Engineer: The target is a YozE SAM-like domain-containing protein from Bacilli, possibly just one domain of it: MKPFYQYIQKHRNSSGTSQDSKSQLAELIYLDGDFPKTATDFTSISDYIELNSRYSQWVSQFDELWQAYLNND

The starting binder is a nanobody: QVQLVESGGGLVQAGGSLRLSCAASGYTDSIGKVGWFRQAPGKEREGVAAMYLETSTTLYADSVKGRFTISRDKGKNTVYLQMDSLKPEDTATYYCAAKLKDNHSVSYDHWGQGTQVTVSS

Here is the predicted structure of the unmutated complex.
């Protein structure tokens, strides 16, 4: 299973403009130099998201991306 | 049917301390994690500290590490947030929240009504 950080890269710039919230969150994660880039487990990533204020408004979009990640081989 | 009530907020001078309490009632055995969040006017609600109840593993936002301590009293179904070395930027409404054991999302299931903390310079 690839790391979540690597997985979300496909959601960046998917339509040539970042109009959807999942694409916007993917870009925010890409730009976050402290993001846990090797993690594949929910707990590590969810704890990071929860306690990092830059993600405060993105919780529901994260949950959607996480479900997509679990469904992708 | 989990209900949470915060208490212990108030006005305090910078450098001071407060202890917040989060009393849980209802189906408390279903709770896996308790978190403290805060929201200042005009800002998004942000995570402050959390505890996994089974392991007592504690987590802190970088902005509060070394100053805030989350703890619990198993006999009273109460989780505490000890806040030391308070700064004006800690001024916010503080909420406790509970995540049920079967919750596999970042979102918490139950939220308290909040308690105000005001830190004067």
């Amino acid at each position: 299973m690839k790391p979540f950080y690597q997985y979300i890269q496909k959601h960046r710039n998917s339509s040539g403009t970042s109009q959807d919230s999942k694409s916007q969150l993917a870009e925010l994660i890409y730009l976050d130099g402290d993001f846990p880039k090797t993690a594949t487990d929910f707990t590590s990533i969810s704890d990071y998201i929860e306690l990092n204020s830059r993600y405060s408004q993105w919780v529901s979009q994260f949950d959607e991306l996480w479900q997509a990640y679990l469904n992708n081989d | 049917q989990v209900q949470l009530v915060e208490s212990g907020g108030g006005l305090v001078q910078a450098g001071g301390s407060l202890r917040l309490s989060c009393a849980a009632s209802g189906y408390t055995d279903s709770i896996g994690k308790v978190g403290w969040f805060r929201q200042a006017p005009g800002k998004e609600r942000e995570g402050v500290a959390a505890m996994y109840l089974e392991t007592s593993t504690t987590l802190y936002a970088d902005s509060v590490k070394g100053r805030f301590t989350i703890s619990r009293d198993k006999g009273k179904n109460t989780v505490y947030l000890q806040m030391d070395s308070l700064k004006p930027e800690d001024t916010a409404t503080y909420y406790c929240a509970a995540k049920l054991k079967d919750n596999h999302s970042v979102s918490y299931d139950h939220w308290g009504q909040g308690t105000q903390v005001t830190v004067s310079s």

How does it sit on the target?

Analyst: It covers a largely helical patch. With each chain numbered sequentially, the binder's Lys33 in CDR1 forms salt bridges with target Asp47 and Glu50. In CDR2, Tyr52 hydrogen-bonds to Asp47, and Leu59 rests against target Asp47 and Leu51. In CDR3, Tyr108 hydrogen-bonds to Glu50, while Val106 nestles among target Phe42, Ser46, Val59 and Phe62, with a backbone hydrogen bond to Asp63. Framework residues Phe37, Arg45 and Glu46 meet target Glu50, Ser56 and Ser53, respectively. All structures here, and every gain, loss or tie, are computed rather than measured.

Engineer: How should the binder change p.His104Arg rank against the starting design?

Analyst: About level in predicted binding. Histidine at this CDR3 position only grazes target Phe42, and arginine does the same. Its positive charge finds no acidic partner, and the starting design stays.

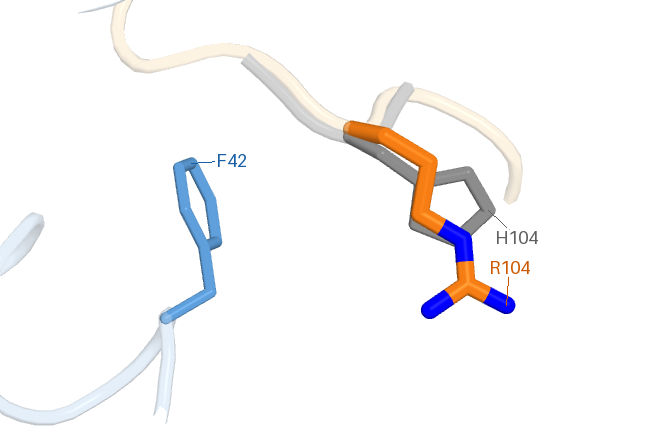
The change p.His104Arg beside target Phe42, with the old side chain gray, the new one orange and the target blue. In every panel, a dashed line is a polar contact in that particular model; the text counts only contacts that most of the models share.

Engineer: Does p.Tyr108Phe retain less affinity than the starting design?

Analyst: Yes, it is predicted to retain less. The ring still lies against target Glu50, but the hydroxyl and its hydrogen bond are gone. Binder Phe37 and Arg45 also lose their contacts. A new salt bridge from binder Lys99 to Glu50 and packing of Val106 against target Ile49 apparently fail to compensate.

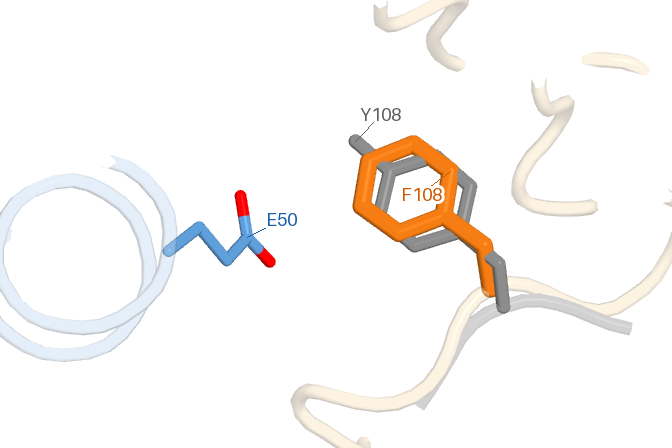
The change p.Tyr108Phe beside target Glu50.

Engineer: What happens to binding when the binder carries p.Ser107Gln?

Analyst: It is predicted to improve, making this the best design so far. Serine in CDR3 scarcely reaches target Val59 and Asp63, whereas the longer glutamine settles against Val59. Binder Ser105 also gains a hydrogen bond to Asp63, so the benefit may come from both reach and loop positioning. Gln107 carries forward.

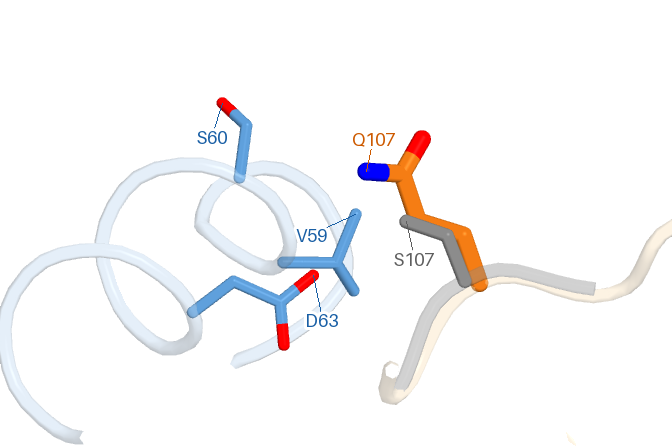
The change p.Ser107Gln with target Val59, Ser60 and Asp63.

Engineer: Where does p.Leu59Phe rank against the best design so far?

Analyst: Below it in predicted binding. Leucine in CDR2 touches both Asp47 and Leu51 of the target, while phenylalanine keeps only Asp47. Binder Tyr52 gains contact with target Thr43 and Lys99 pairs with Glu50, but framework Phe37 and Glu44 come away from target Glu50 and Ser56. The flat ring seems to fit less well than branched leucine.

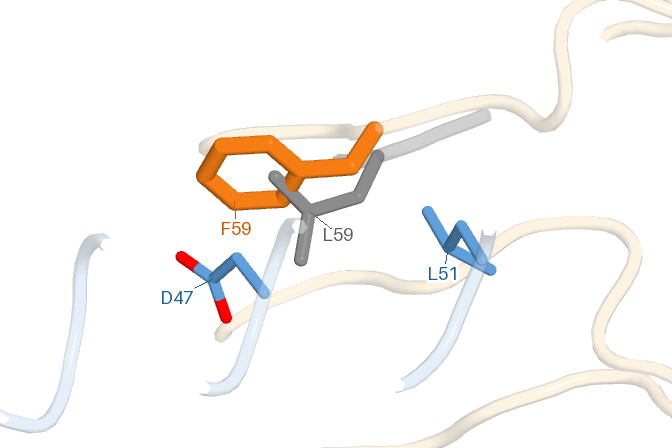
The change p.Leu59Phe with target Asp47 and Leu51.

Engineer: Does p.Tyr52Ile leave less affinity than the best design so far has?

Analyst: Yes, far less, by prediction. Tyrosine both presses against target Asp47 and hydrogen-bonds to it. Isoleucine is shorter, has no hydroxyl and hardly reaches that residue, and binder Glu44 loses contact with target Ser56 too. Giving up packing and a polar partner together probably explains the large drop.

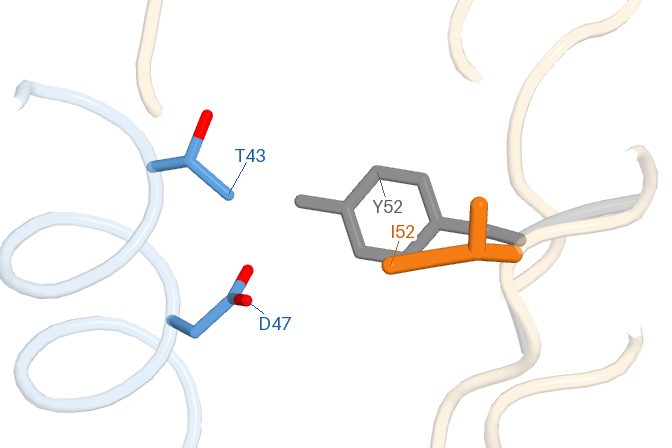
The change p.Tyr52Ile with target Thr43 and Asp47.

Engineer: What does p.Ala50Tyr do to binding?

Analyst: Modelled binding deteriorates sharply. The CDR2 alanine just brushes target Glu50. Tyrosine hydrogen-bonds to that residue's backbone and lies against both it and Leu51, while binder Lys99 gains a salt bridge to Glu50. However, framework Phe37 and Glu44 lose their packing, which suggests that the added bulk disturbs how the nanobody sits.

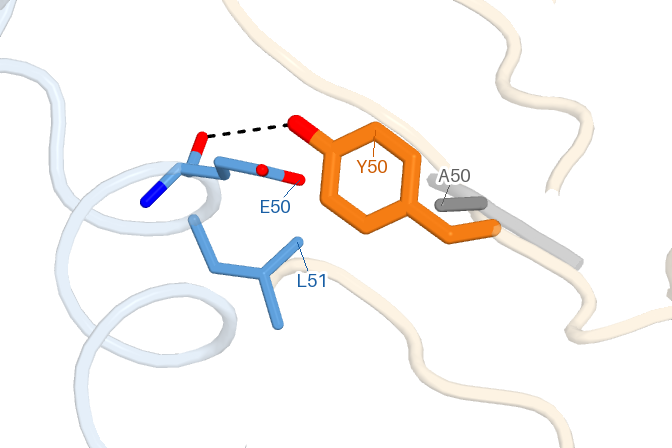
The change p.Ala50Tyr with target Glu50 and Leu51.

Engineer: How does p.His104Phe compare with the best design so far?

Analyst: The prediction puts them about level. Two phenylalanine rings can stack, but this one merely skims target Phe42, as histidine does. The binder keeps His104.

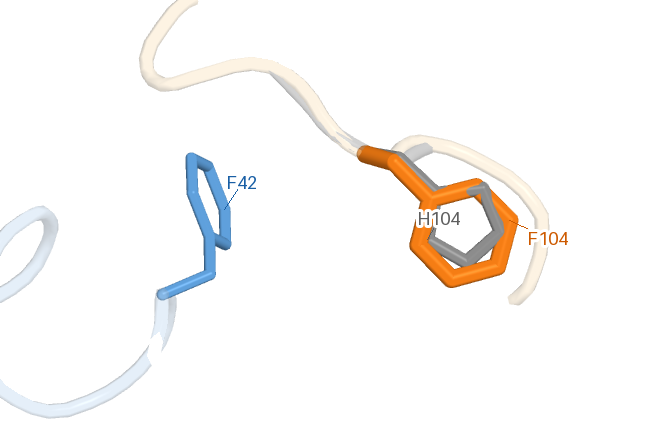
The change p.His104Phe beside target Phe42.

Engineer: Does the p.Val106Leu design retain less affinity than the best so far?

Analyst: No, it is predicted to hold more, and Leu106 carries forward with Gln107. Leucine keeps valine's contacts with target Ser46, Val59 and Phe62 and the backbone bond to Asp63, while trading Phe42 for Glu50. Elsewhere, binder Tyr52 gains contact with target Thr43, and Ser105 loses its hydrogen bond. One extra carbon may fill this partly hydrophobic site more snugly.

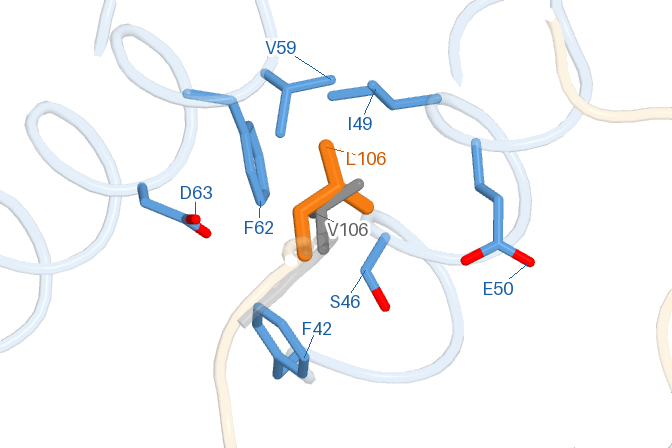
The change p.Val106Leu among target Phe42, Ser46, Glu50, Val59 and Phe62.

Engineer: What happens to binding with p.His104Ile?

Analyst: It is expected to stay about level. Isoleucine makes fuller contact with target Phe42 than histidine's glancing touch, but this hydrophobic pairing brings no clear advantage, and the change is not kept.

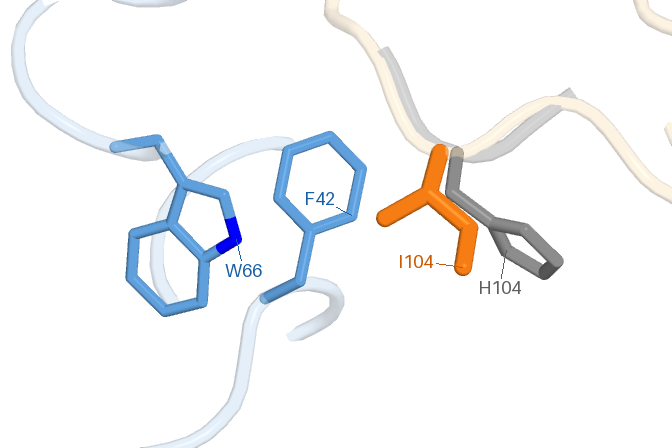
The change p.His104Ile with target Phe42 and Trp66.

Engineer: How should p.Ser105Met rank against the best design so far?

Analyst: Above it in computed binding, so Met105 joins Leu106 and Gln107. Serine at this CDR3 position is only loosely in touch with target Phe42 and Asp63. Methionine lies against Asp63, and binder Gln107 gains a backbone hydrogen bond to the same residue. The long, flexible side chain cannot pair with the charge, but may help seat the loop.

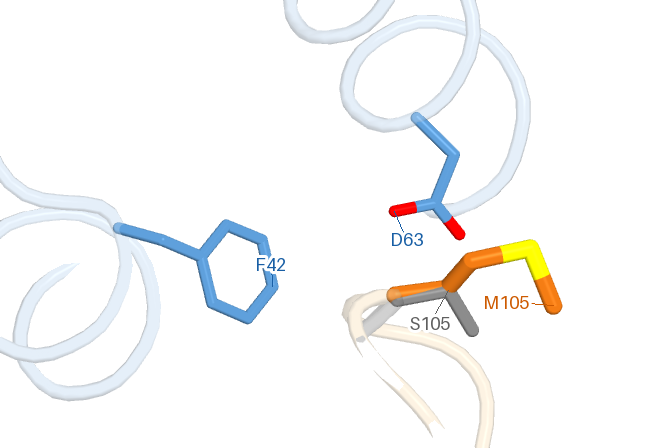
The change p.Ser105Met with target Phe42 and Asp63.

Engineer: Does p.Leu106Tyr retain less affinity than that design?

Analyst: Yes, predicted affinity is far lower. Tyrosine keeps most of leucine's partners, exchanging target Ser46 for Ile49. Binder Gly47 gains a backbone-to-backbone hydrogen bond with target Glu50, but Gln107 loses its hold on target Val59. A large ring with a polar tip may be hard to accommodate here without shifting the loop.

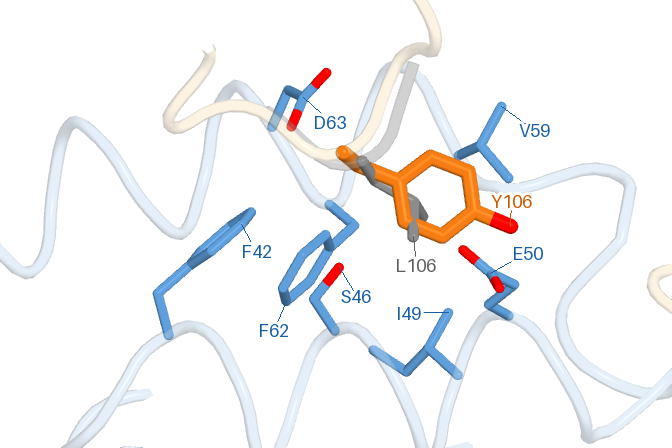
The change p.Leu106Tyr among target Ser46, Ile49, Glu50, Val59 and Phe62.

Engineer: What becomes of binding when the binder carries p.Leu106His?

Analyst: It is predicted to deteriorate. Histidine keeps all of leucine's contacts, adds target Ile49 and hydrogen-bonds to the side chain and backbone of target Ser46. The bond between binder Gly47 and target Glu50 appears again. These contacts do not explain the loss, though burying a polar ring may cost more than its bonds repay.

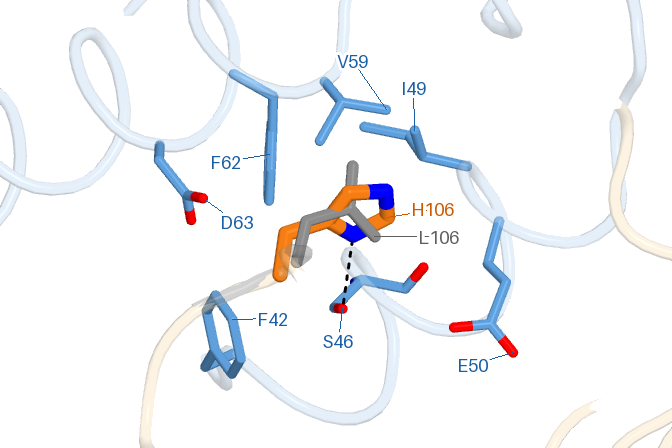
The change p.Leu106His among target Ser46, Ile49, Glu50, Val59 and Phe62.

Engineer: Where does the reversal p.Leu106Val rank, now that Met105 is present?

Analyst: Below the best design so far in predicted binding. Valine here touches all of leucine's partners plus target Phe42 and Ile49, while binder Gln107 slips off target Val59. Since valine now reaches Glu50 too, that contact alone cannot account for leucine's advantage. Overall fit in the site seems a likelier reason.

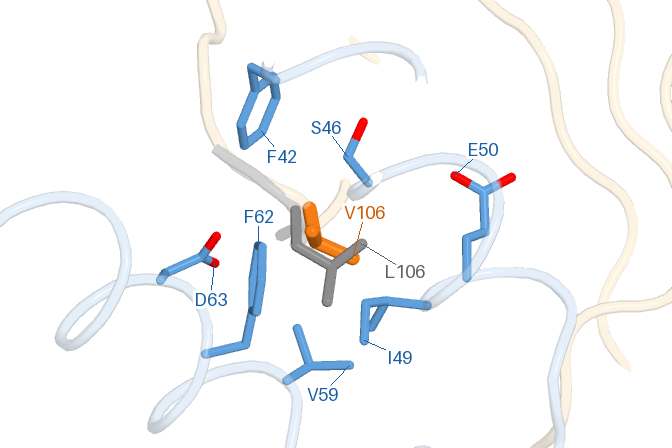
The change p.Leu106Val among target Phe42, Ile49, Glu50, Val59 and Phe62.

Engineer: Is affinity lower with p.Tyr108Leu than in the best design so far?

Analyst: Yes, the computed affinity is lower. Tyrosine offers target Glu50 a ring to lean on and a hydroxyl to bond with, whereas leucine is almost out of contact. As phenylalanine also falls short despite keeping the ring, the hydrogen bond probably matters.

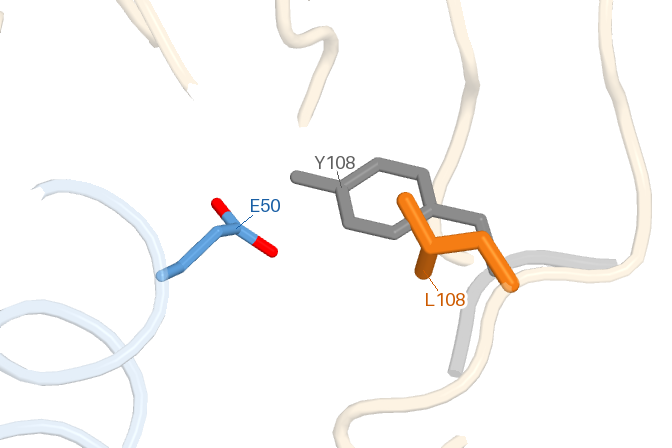
The change p.Tyr108Leu beside target Glu50.

Engineer: How does binding respond to p.Leu106Phe?

Analyst: It is expected to weaken. Phenylalanine keeps target Ser46, Phe62 and the backbone bond, but leaves Glu50 and Val59 and lies against Phe42, Ile45, Ile49, Asp63 and Trp66. Many of these neighbours are hydrophobic, so the contacts alone do not explain the drop. The rigid ring may match the site's shape less well than leucine.

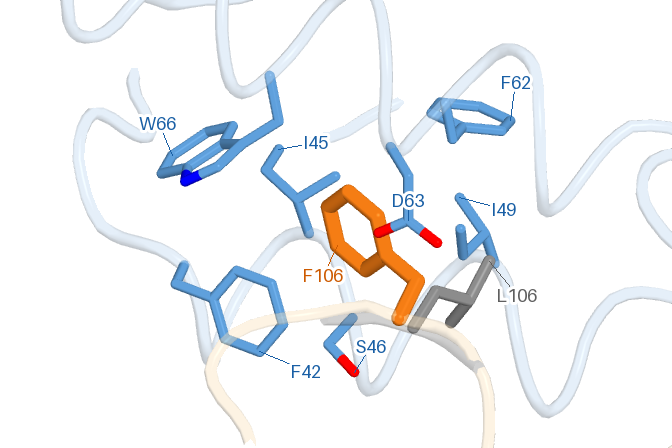
The change p.Leu106Phe among target Phe42, Ile45, Ile49, Phe62 and Trp66.

Engineer: How should p.Gln107Arg rank against the best design so far?

Analyst: About level in predicted binding. Arginine preserves the backbone hydrogen bond to target Asp63, but gives up glutamine's packing against Val59 and forms no salt bridge. The Val59 contact therefore seems dispensable with arginine here. Gln107 stays.

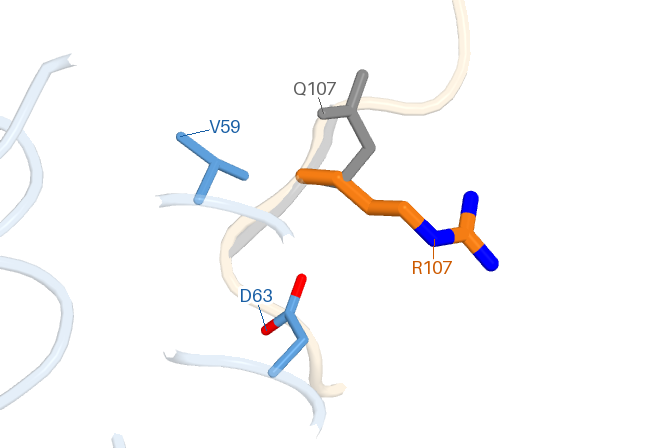
The change p.Gln107Arg with target Val59 and Asp63.

Engineer: Which design is best overall?

Analyst: The one combining p.Ser105Met, p.Val106Leu and p.Ser107Gln. It is predicted to bind far better than the start, and its interface is modelled with confidence: QVQLVESGGGLVQAGGSLRLSCAASGYTDSIGKVGWFRQAPGKEREGVAAMYLETSTTLYADSVKGRFTISRDKGKNTVYLQMDSLKPEDTATYYCAAKLKDNHMLQYDHWGQGTQVTVSS

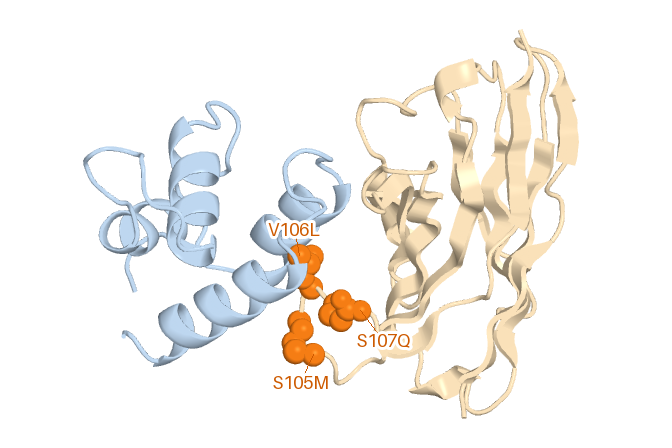
The whole final complex, with the target pale blue, the binder pale orange and the side chains that differ from the start as orange spheres.

Engineer: What does this target want from a binder?

Analyst: The predictions favor polar partners for its acidic Asp47 and Glu50. Binder Tyr52 and Tyr108 each supply a ring and a hydroxyl, and the replacements tried all lower predicted binding, most severely at 52. Lys33 bridges both acids, though no change tests its importance. Around them, the predictions favor leucine at 59 against target Leu51 and a small alanine at 50, with framework Phe37, Glu44 and Glu46 resting on the target.

In CDR3, they favor a medium-sized aliphatic side chain at 106, facing target Ser46, Glu50, Val59 and Phe62, where leucine outranks valine and every ring tried. On either side, methionine at 105 and glutamine at 107 do better than serine, along a loop that makes backbone hydrogen bonds to target Asp63. Arginine serves about as well at 107, and position 104 is indifferent to the changes tried.

The predictions argue against aromatic rings at binder positions 50, 59 and 106, and against giving up either interface tyrosine. They also caution against judging a change by added contacts alone, since a side chain can touch more of this target and still lower predicted binding.